Biochemist: A lysine stands out amid the acidic side chains of this site. The target is a colicin D immunity protein domain-containing protein from Mycobacteriales.

Target sequence: MAETNDSVGRMLAVYESAIRSFVVGSSSADDFEARFLALFKNDKYQVPGPEFDVLDSLFADVDDYVADPDLRNEVGGIGEQELRERARSVYSRLYGSIDGQR

Starting minibinder: DNESPEELEEKVRAIRKERAIRTLYRKHVKQYPDLGIDLYELDDIIEEVVEEYEEDGVYEFTEEDIEEILEIVKEEVEEYLKAQQ

Co-folded model of the target and the binder:
């Protein structure tokens, strides 16, 4: 139990800043996409479990993001506002409330 | 907004290819966590197989295509790991 929580904590720490910056509007969806994917592919702390499944769901949402609305109409997907809403939900589930954003 | 139909189709194909690659990556990591391959090598193997499907004219990857590619990727990962011995 305690060892699993240490490993999960290390994994979660990898993504916290990138997700928070996007949720609060400090980074664009394009910048978030690039940063999140790089972190996910370089993550040496990935630990199977419910927390990883939540991060994986956000990875799927990033994959569904299409910046250009004409392309989005053609292939389906979500835009920046919906991606930010998904990221906010993920942040809340994994890290809790965003301090100082109110 | 002055894109030709050919330019639009190329962008659509690129998005579909990237979605297939990312879907295969996620499925492989979840289904075969014990194989131990470097994740950048996994990505390279996936891209190679997806590109072979594209060369055969596949640009919309059905669920059946994804499952076929996933099995091929698994076999290639096992061969890669064997060759590292």

What does the binder replacement R19Y do?

Structural biologist: Every structure here, and every gain, loss or lack of change, is a computed estimate, not a measurement. Binder R19, on the first helix, touches target D63, forms a salt bridge with D64 and hydrogen-bonds to the backbone of D64, V75 and G76. R19Y is computed to be unfavorable. Tyrosine cannot be placed reliably, and probably fails to reproduce that network.

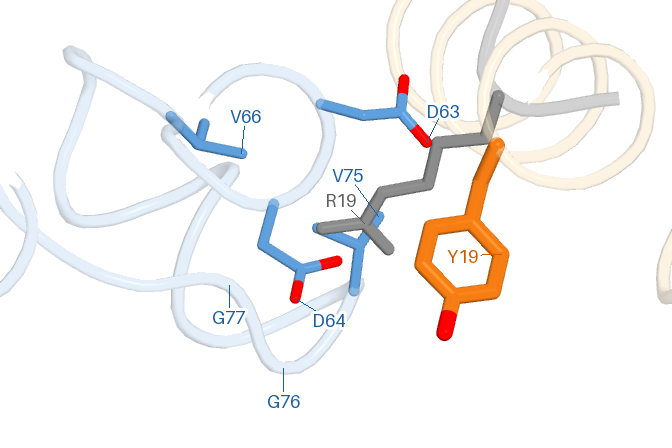
R19Y near target D63, D64, V75 and G76, with the old side chain gray, the new one orange and target residues blue. Only one of the repeated predictions is pictured each time, with dashes for its possible hydrogen bonds; some don't hold up in repeat predictions, and the text doesn't count them.

Biochemist: And V12K, earlier on that helix?

Structural biologist: V12 rests against target E74 and V75. Predicted binding is about the same. Lysine keeps both contacts and adds a salt bridge to E74, which may only repay the cost of shedding water.

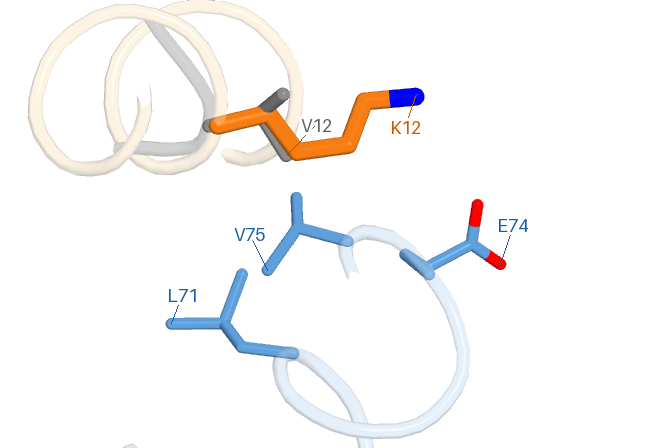
V12K beside target E74 and V75.

Biochemist: What about R19N?

Structural biologist: This again removes the arginine holding target D64 and the nearby backbone. The variant is predicted to bind more weakly, so the starting design stays. Asparagine's placement is uncertain; though polar, it likely lacks the necessary reach and charge.

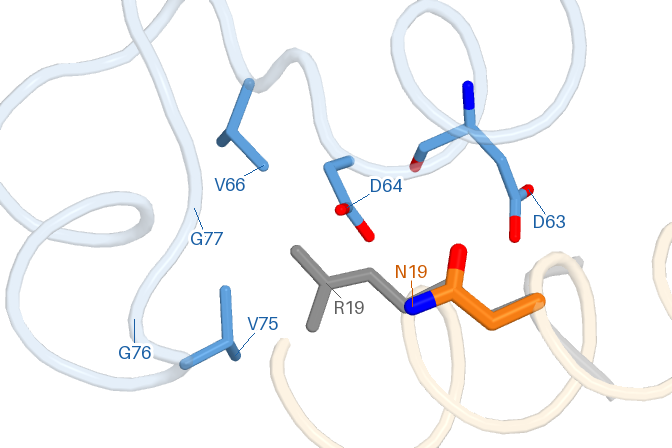
R19N near target D64, V75 and G76.

Biochemist: How does the same swap fare a turn later, as R22N?

Structural biologist: R22 pairs with target E33 and D63 and lies against L37 and F59. R22N is computed to be favorable, giving the best design so far. Asparagine stays against F59 and hydrogen-bonds to both D63 and that target lysine, K41. An amide both donates and accepts hydrogen bonds, which probably suits a spot between opposite charges.

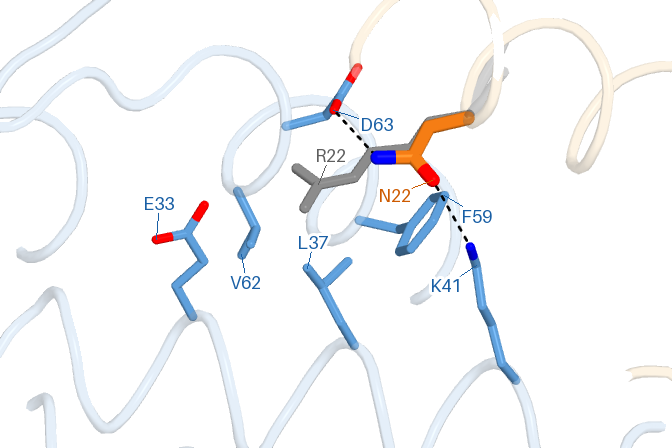
R22N among target E33, K41, F59 and D63.

Biochemist: Building on that, what do K11V and V12R do together?

Structural biologist: K11 touches target L71, while V12 meets E74 and V75. The pair is predicted to bind much more weakly. V11 still reaches L71, and R12 keeps V75 while forming a salt bridge with E74, so the contacts do not explain the drop.

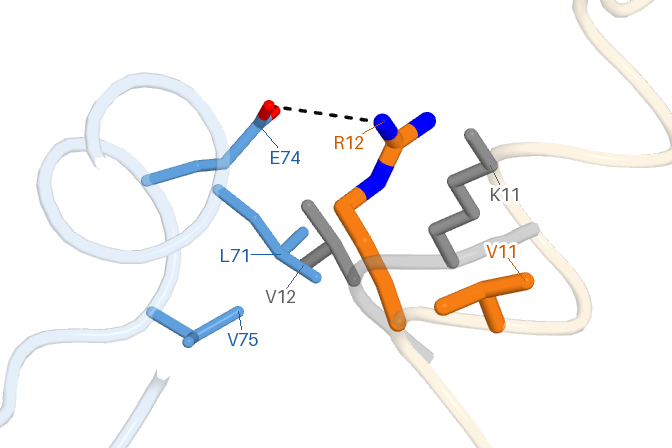
K11V and V12R beside target L71, E74 and V75.

Biochemist: And N22H with K30Y?

Structural biologist: N22 links target K41 and D63, and K30, farther along the helix, now pairs with target D56. The combination is computed to be unfavorable. Histidine keeps the D63 bond and touches L37 but loses K41, while tyrosine only grazes D53 and D56. Either lost polar contact could be responsible.

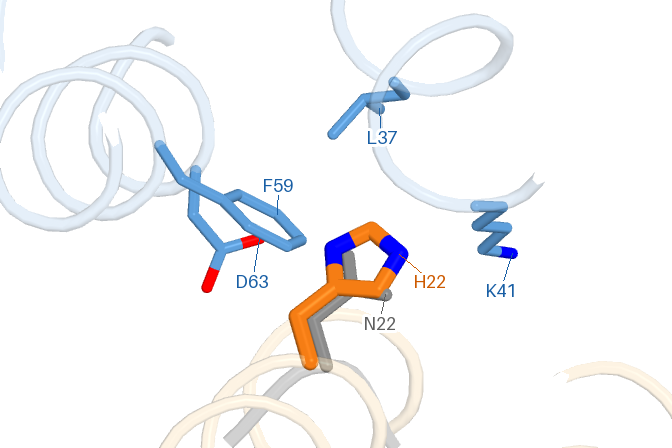
N22H among target L37, K41, F59 and D63.

Biochemist: What happens with E3Y and Y40P?

Structural biologist: Binder E3, in the opening loop, has no lasting partner, and binder Y40, on the second helix, touches target N42. This variant is predicted to bind more tightly and becomes the best design so far. Y3 hydrogen-bonds to target D68 and lies against it and L71, while P40 makes no stable contact. Trading an acid for a ring near an acidic patch plausibly helps, but this trial cannot separate the replacements.

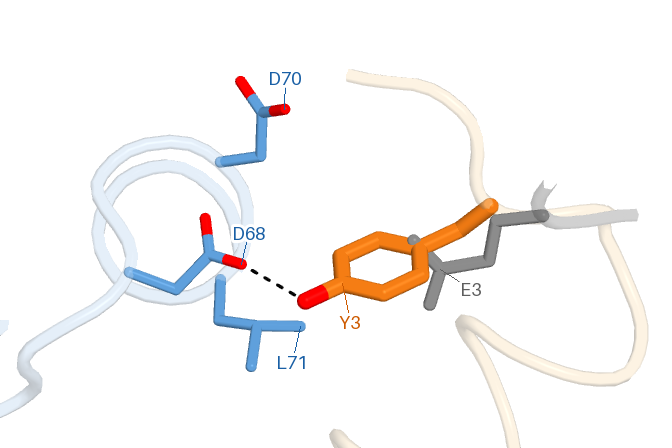
E3Y near target D68, D70 and L71.

Biochemist: How about R19K with N22T?

Structural biologist: R19 holds target D64 and the neighboring backbone, and N22 bonds to K41 and D63. Together the replacements are computed to be unfavorable. Lysine preserves the D64 salt bridge without the backbone bonds, and threonine merely touches D63. The missing hydrogen bonds at either position may account for it.

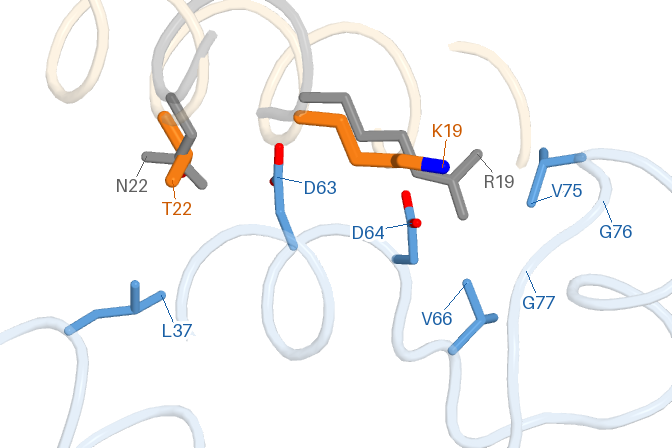
R19K and N22T near target D63, D64, V75 and G76.

Biochemist: Suppose arginine returns, as N22R, alongside D38W?

Structural biologist: N22 spans target K41 and D63, whereas D38, in a binder loop, has no regular partner. The result is predicted to bind more weakly. R22 pairs with target E33 but loses the amide's hydrogen bonds, and W38 leans on target D43 and K44. That fits the earlier preference for asparagine, though tryptophan may contribute.

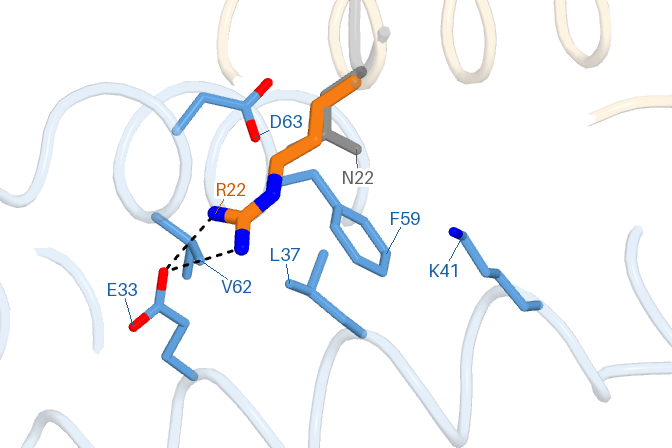
N22R among target E33, K41 and D63.

Biochemist: What of the neighboring replacements Y25Q and R26Y?

Structural biologist: Y25 lies against target F40 and K41; R26 pairs with D56 and covers F59 and A60. This trial is computed to be strongly unfavorable. Q25 hydrogen-bonds to K41 but leaves F40, while Y26 touches F40 and F59 and hydrogen-bonds to D56. These contacts apparently cannot make up for the original ring and salt bridge together.

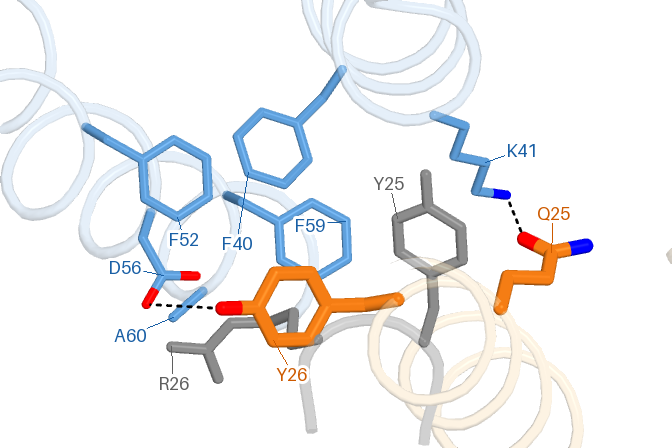
Y25Q and R26Y beside target F40, K41, D56 and F59.

Biochemist: And I15Y alone?

Structural biologist: I15, on the first helix, sits against target L71 and V75. With tyrosine, the design is predicted to bind more weakly. Y15 touches V66 and V75 and bonds to the D63 backbone, but binder R19 loses its backbone bonds to D64 and V75. The larger ring probably disturbs the arginine.

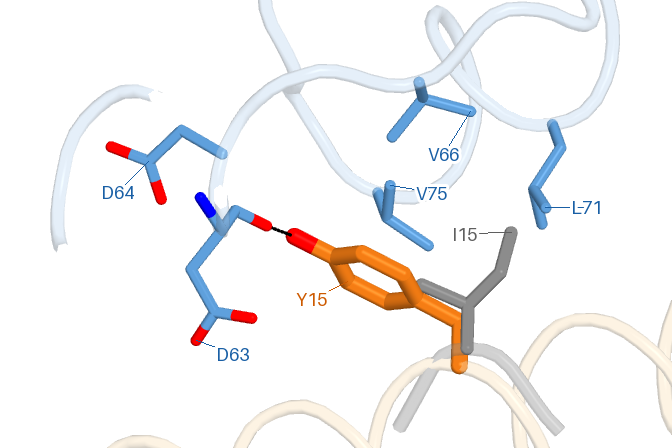
I15Y among target D63, V66, L71 and V75.

Biochemist: What does D43N do on the binder's second helix?

Structural biologist: Binder D43 forms a salt bridge with target K41. The replacement is computed to be roughly neutral and is not kept. Asparagine still touches K41 and hydrogen-bonds to it, suggesting that an uncharged polar partner suffices.

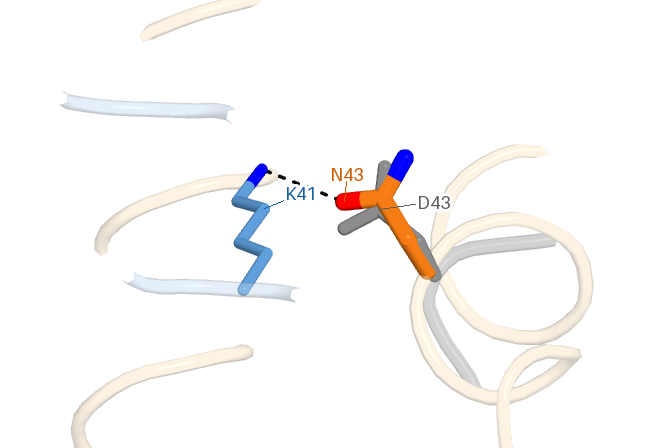
Binder D43N beside target K41.

Biochemist: How do Y3L and N22F fare?

Structural biologist: Y3 engages target D68 and L71, and N22 bonds to K41 and D63. The pair is computed to be unfavorable. Leucine has no persistent contact, while phenylalanine nestles against target L37, F40, F59 and D63. The added nonpolar contact seems not to repay what is lost across the two positions.

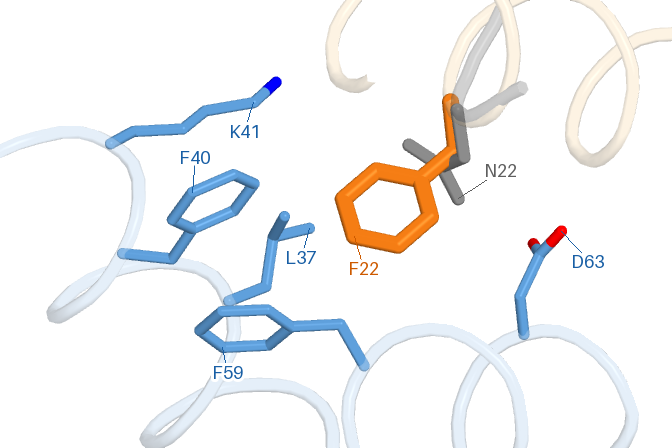
N22F among target L37, F40, F59 and D63.

Biochemist: What about removing a hydroxyl with Y25F?

Structural biologist: The Y25 ring rests on target F40 and K41. Y25F is predicted to bind more tightly and is carried forward as the best design so far. Phenylalanine keeps both contacts, and binder L39 regains a contact with K41. The hydroxyl has no hydrogen-bond partner on the target, so removing it may make the ring easier to bury.

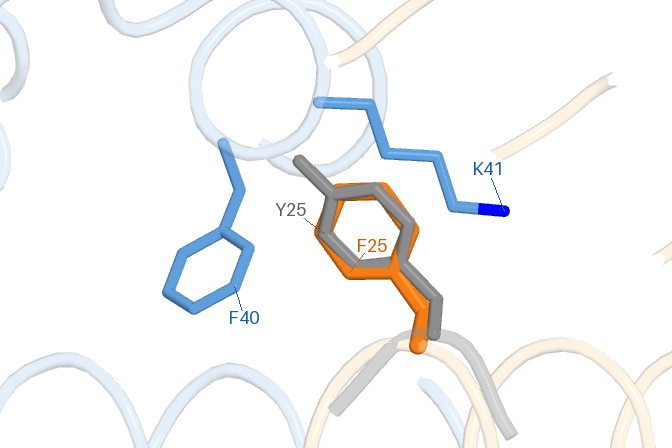
Y25F beside target F40 and K41.

Biochemist: And another ring nearby, with binder D43W?

Structural biologist: That aspartate pairs with target K41, and replacing it with tryptophan is computed to be unfavorable. W43 touches target K41 and F59, but the salt bridge disappears, and binder F25 and L39 both lose contact with K41. Its bulk likely crowds them away.

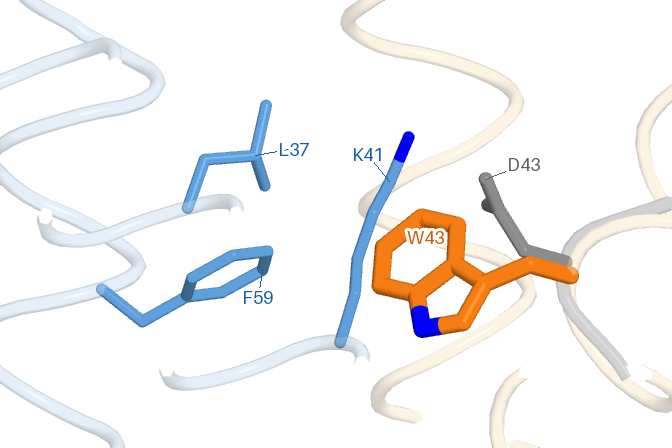
Binder D43W near target L37, K41 and F59.

Biochemist: What follows from V12I with R19M?

Structural biologist: V12 touches target E74 and V75, while R19 ties together D64, V75 and G76. This design is predicted to bind far more weakly. Isoleucine retains valine's contacts, but methionine only brushes D63, D64, V66 and V75. Losing arginine's network is the likelier cause, although V12I is not tested alone.

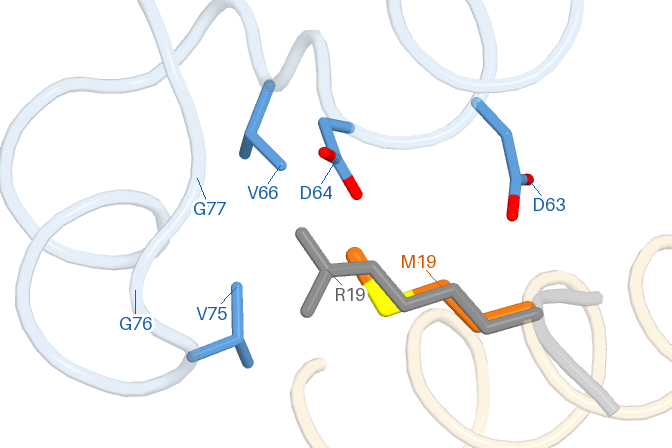
R19M near target D63, D64, V66 and V75.

Biochemist: And E18L, on the first helix?

Structural biologist: E18 only skims target D63. E18L is computed to be unfavorable. Leucine's contact with D63 is just as marginal, so the interface offers no clear explanation.

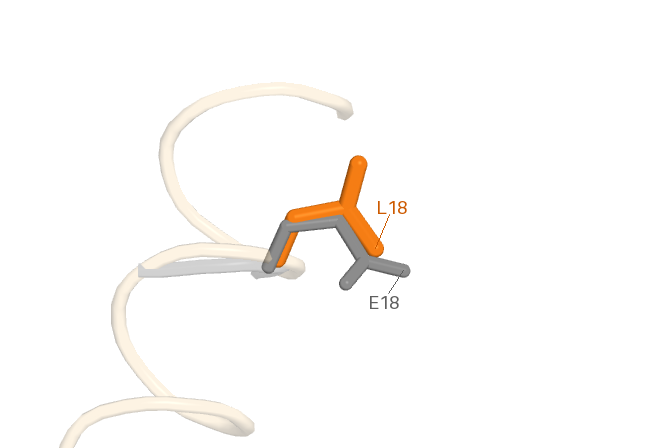
E18L, with no target residue close enough to be drawn.

Biochemist: How about K11E with I15L?

Structural biologist: Both original residues touch target L71, and I15 also meets V75. The combination is computed to be highly unfavorable. Those contacts persist and L15 adds V66, but binder Y3 loses L71. A new negative charge near an acidic surface, or leucine's different branching, could be the cause.

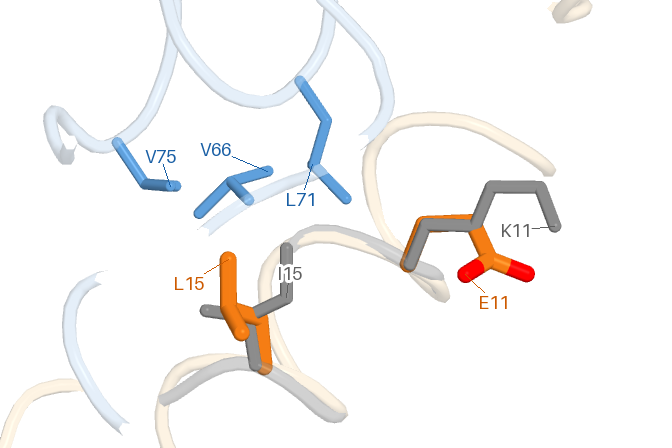
K11E and I15L beside target V66, L71 and V75.

Biochemist: What do D1E and L8H do?

Structural biologist: D1, at the binder's tip, hardly reaches target D70, and L8, on the first helix, rests on E74. Predicted binding is essentially unchanged, so neither is kept. E1 makes a backbone hydrogen bond to D70, while H8 touches L71 and bonds to E74. Competition from water may leave such bonds little net value.

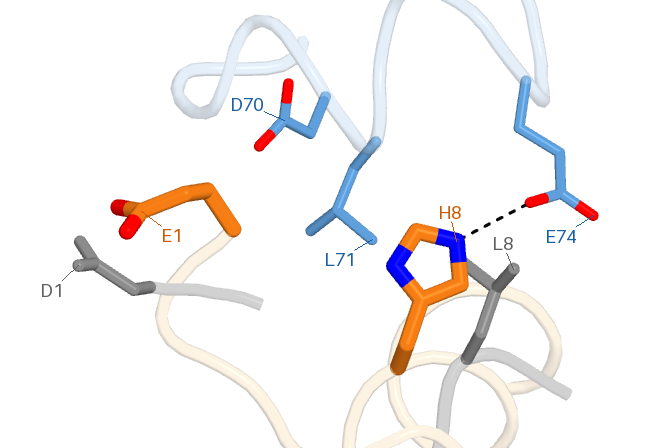
D1E and L8H near target D70, L71 and E74.

Biochemist: Which design is best overall?

Structural biologist: The one carrying E3Y, R22N, Y25F and Y40P. It is predicted to bind much more tightly than the start, with a confidently modelled interface.

Its sequence: DNYSPEELEEKVRAIRKERAINTLFRKHVKQYPDLGIDLPELDDIIEEVVEEYEEDGVYEFTEEDIEEILEIVKEEVEEYLKAQQ

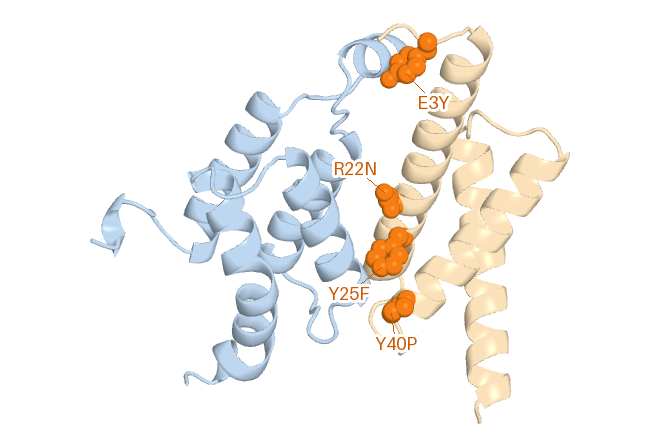
The whole final complex, with the target pale blue, the binder pale orange and side chains that differ from the start as orange spheres.

Biochemist: So what does this target want from a binder?

Structural biologist: The predictions favor an interface carried mainly by the first helix, with arginine at 19 for target D64 and the nearby backbone, asparagine at 22 between target K41 and D63, and phenylalanine at 25 against target F40 and K41. Isoleucine at 15 suits target L71 and V75, position 12 accepts valine or lysine, and binder position 43 takes aspartate or asparagine facing K41.

Less certainly, because the evidence comes from paired replacements, they favor tyrosine at 3 with proline at 40, lysine at 11, and positive residues at 26 and 30 facing target D56. They argue against replacing binder R19 or putting leucine at 18, and against bulky rings at 15 or 43 that gain contacts at their neighbors' expense.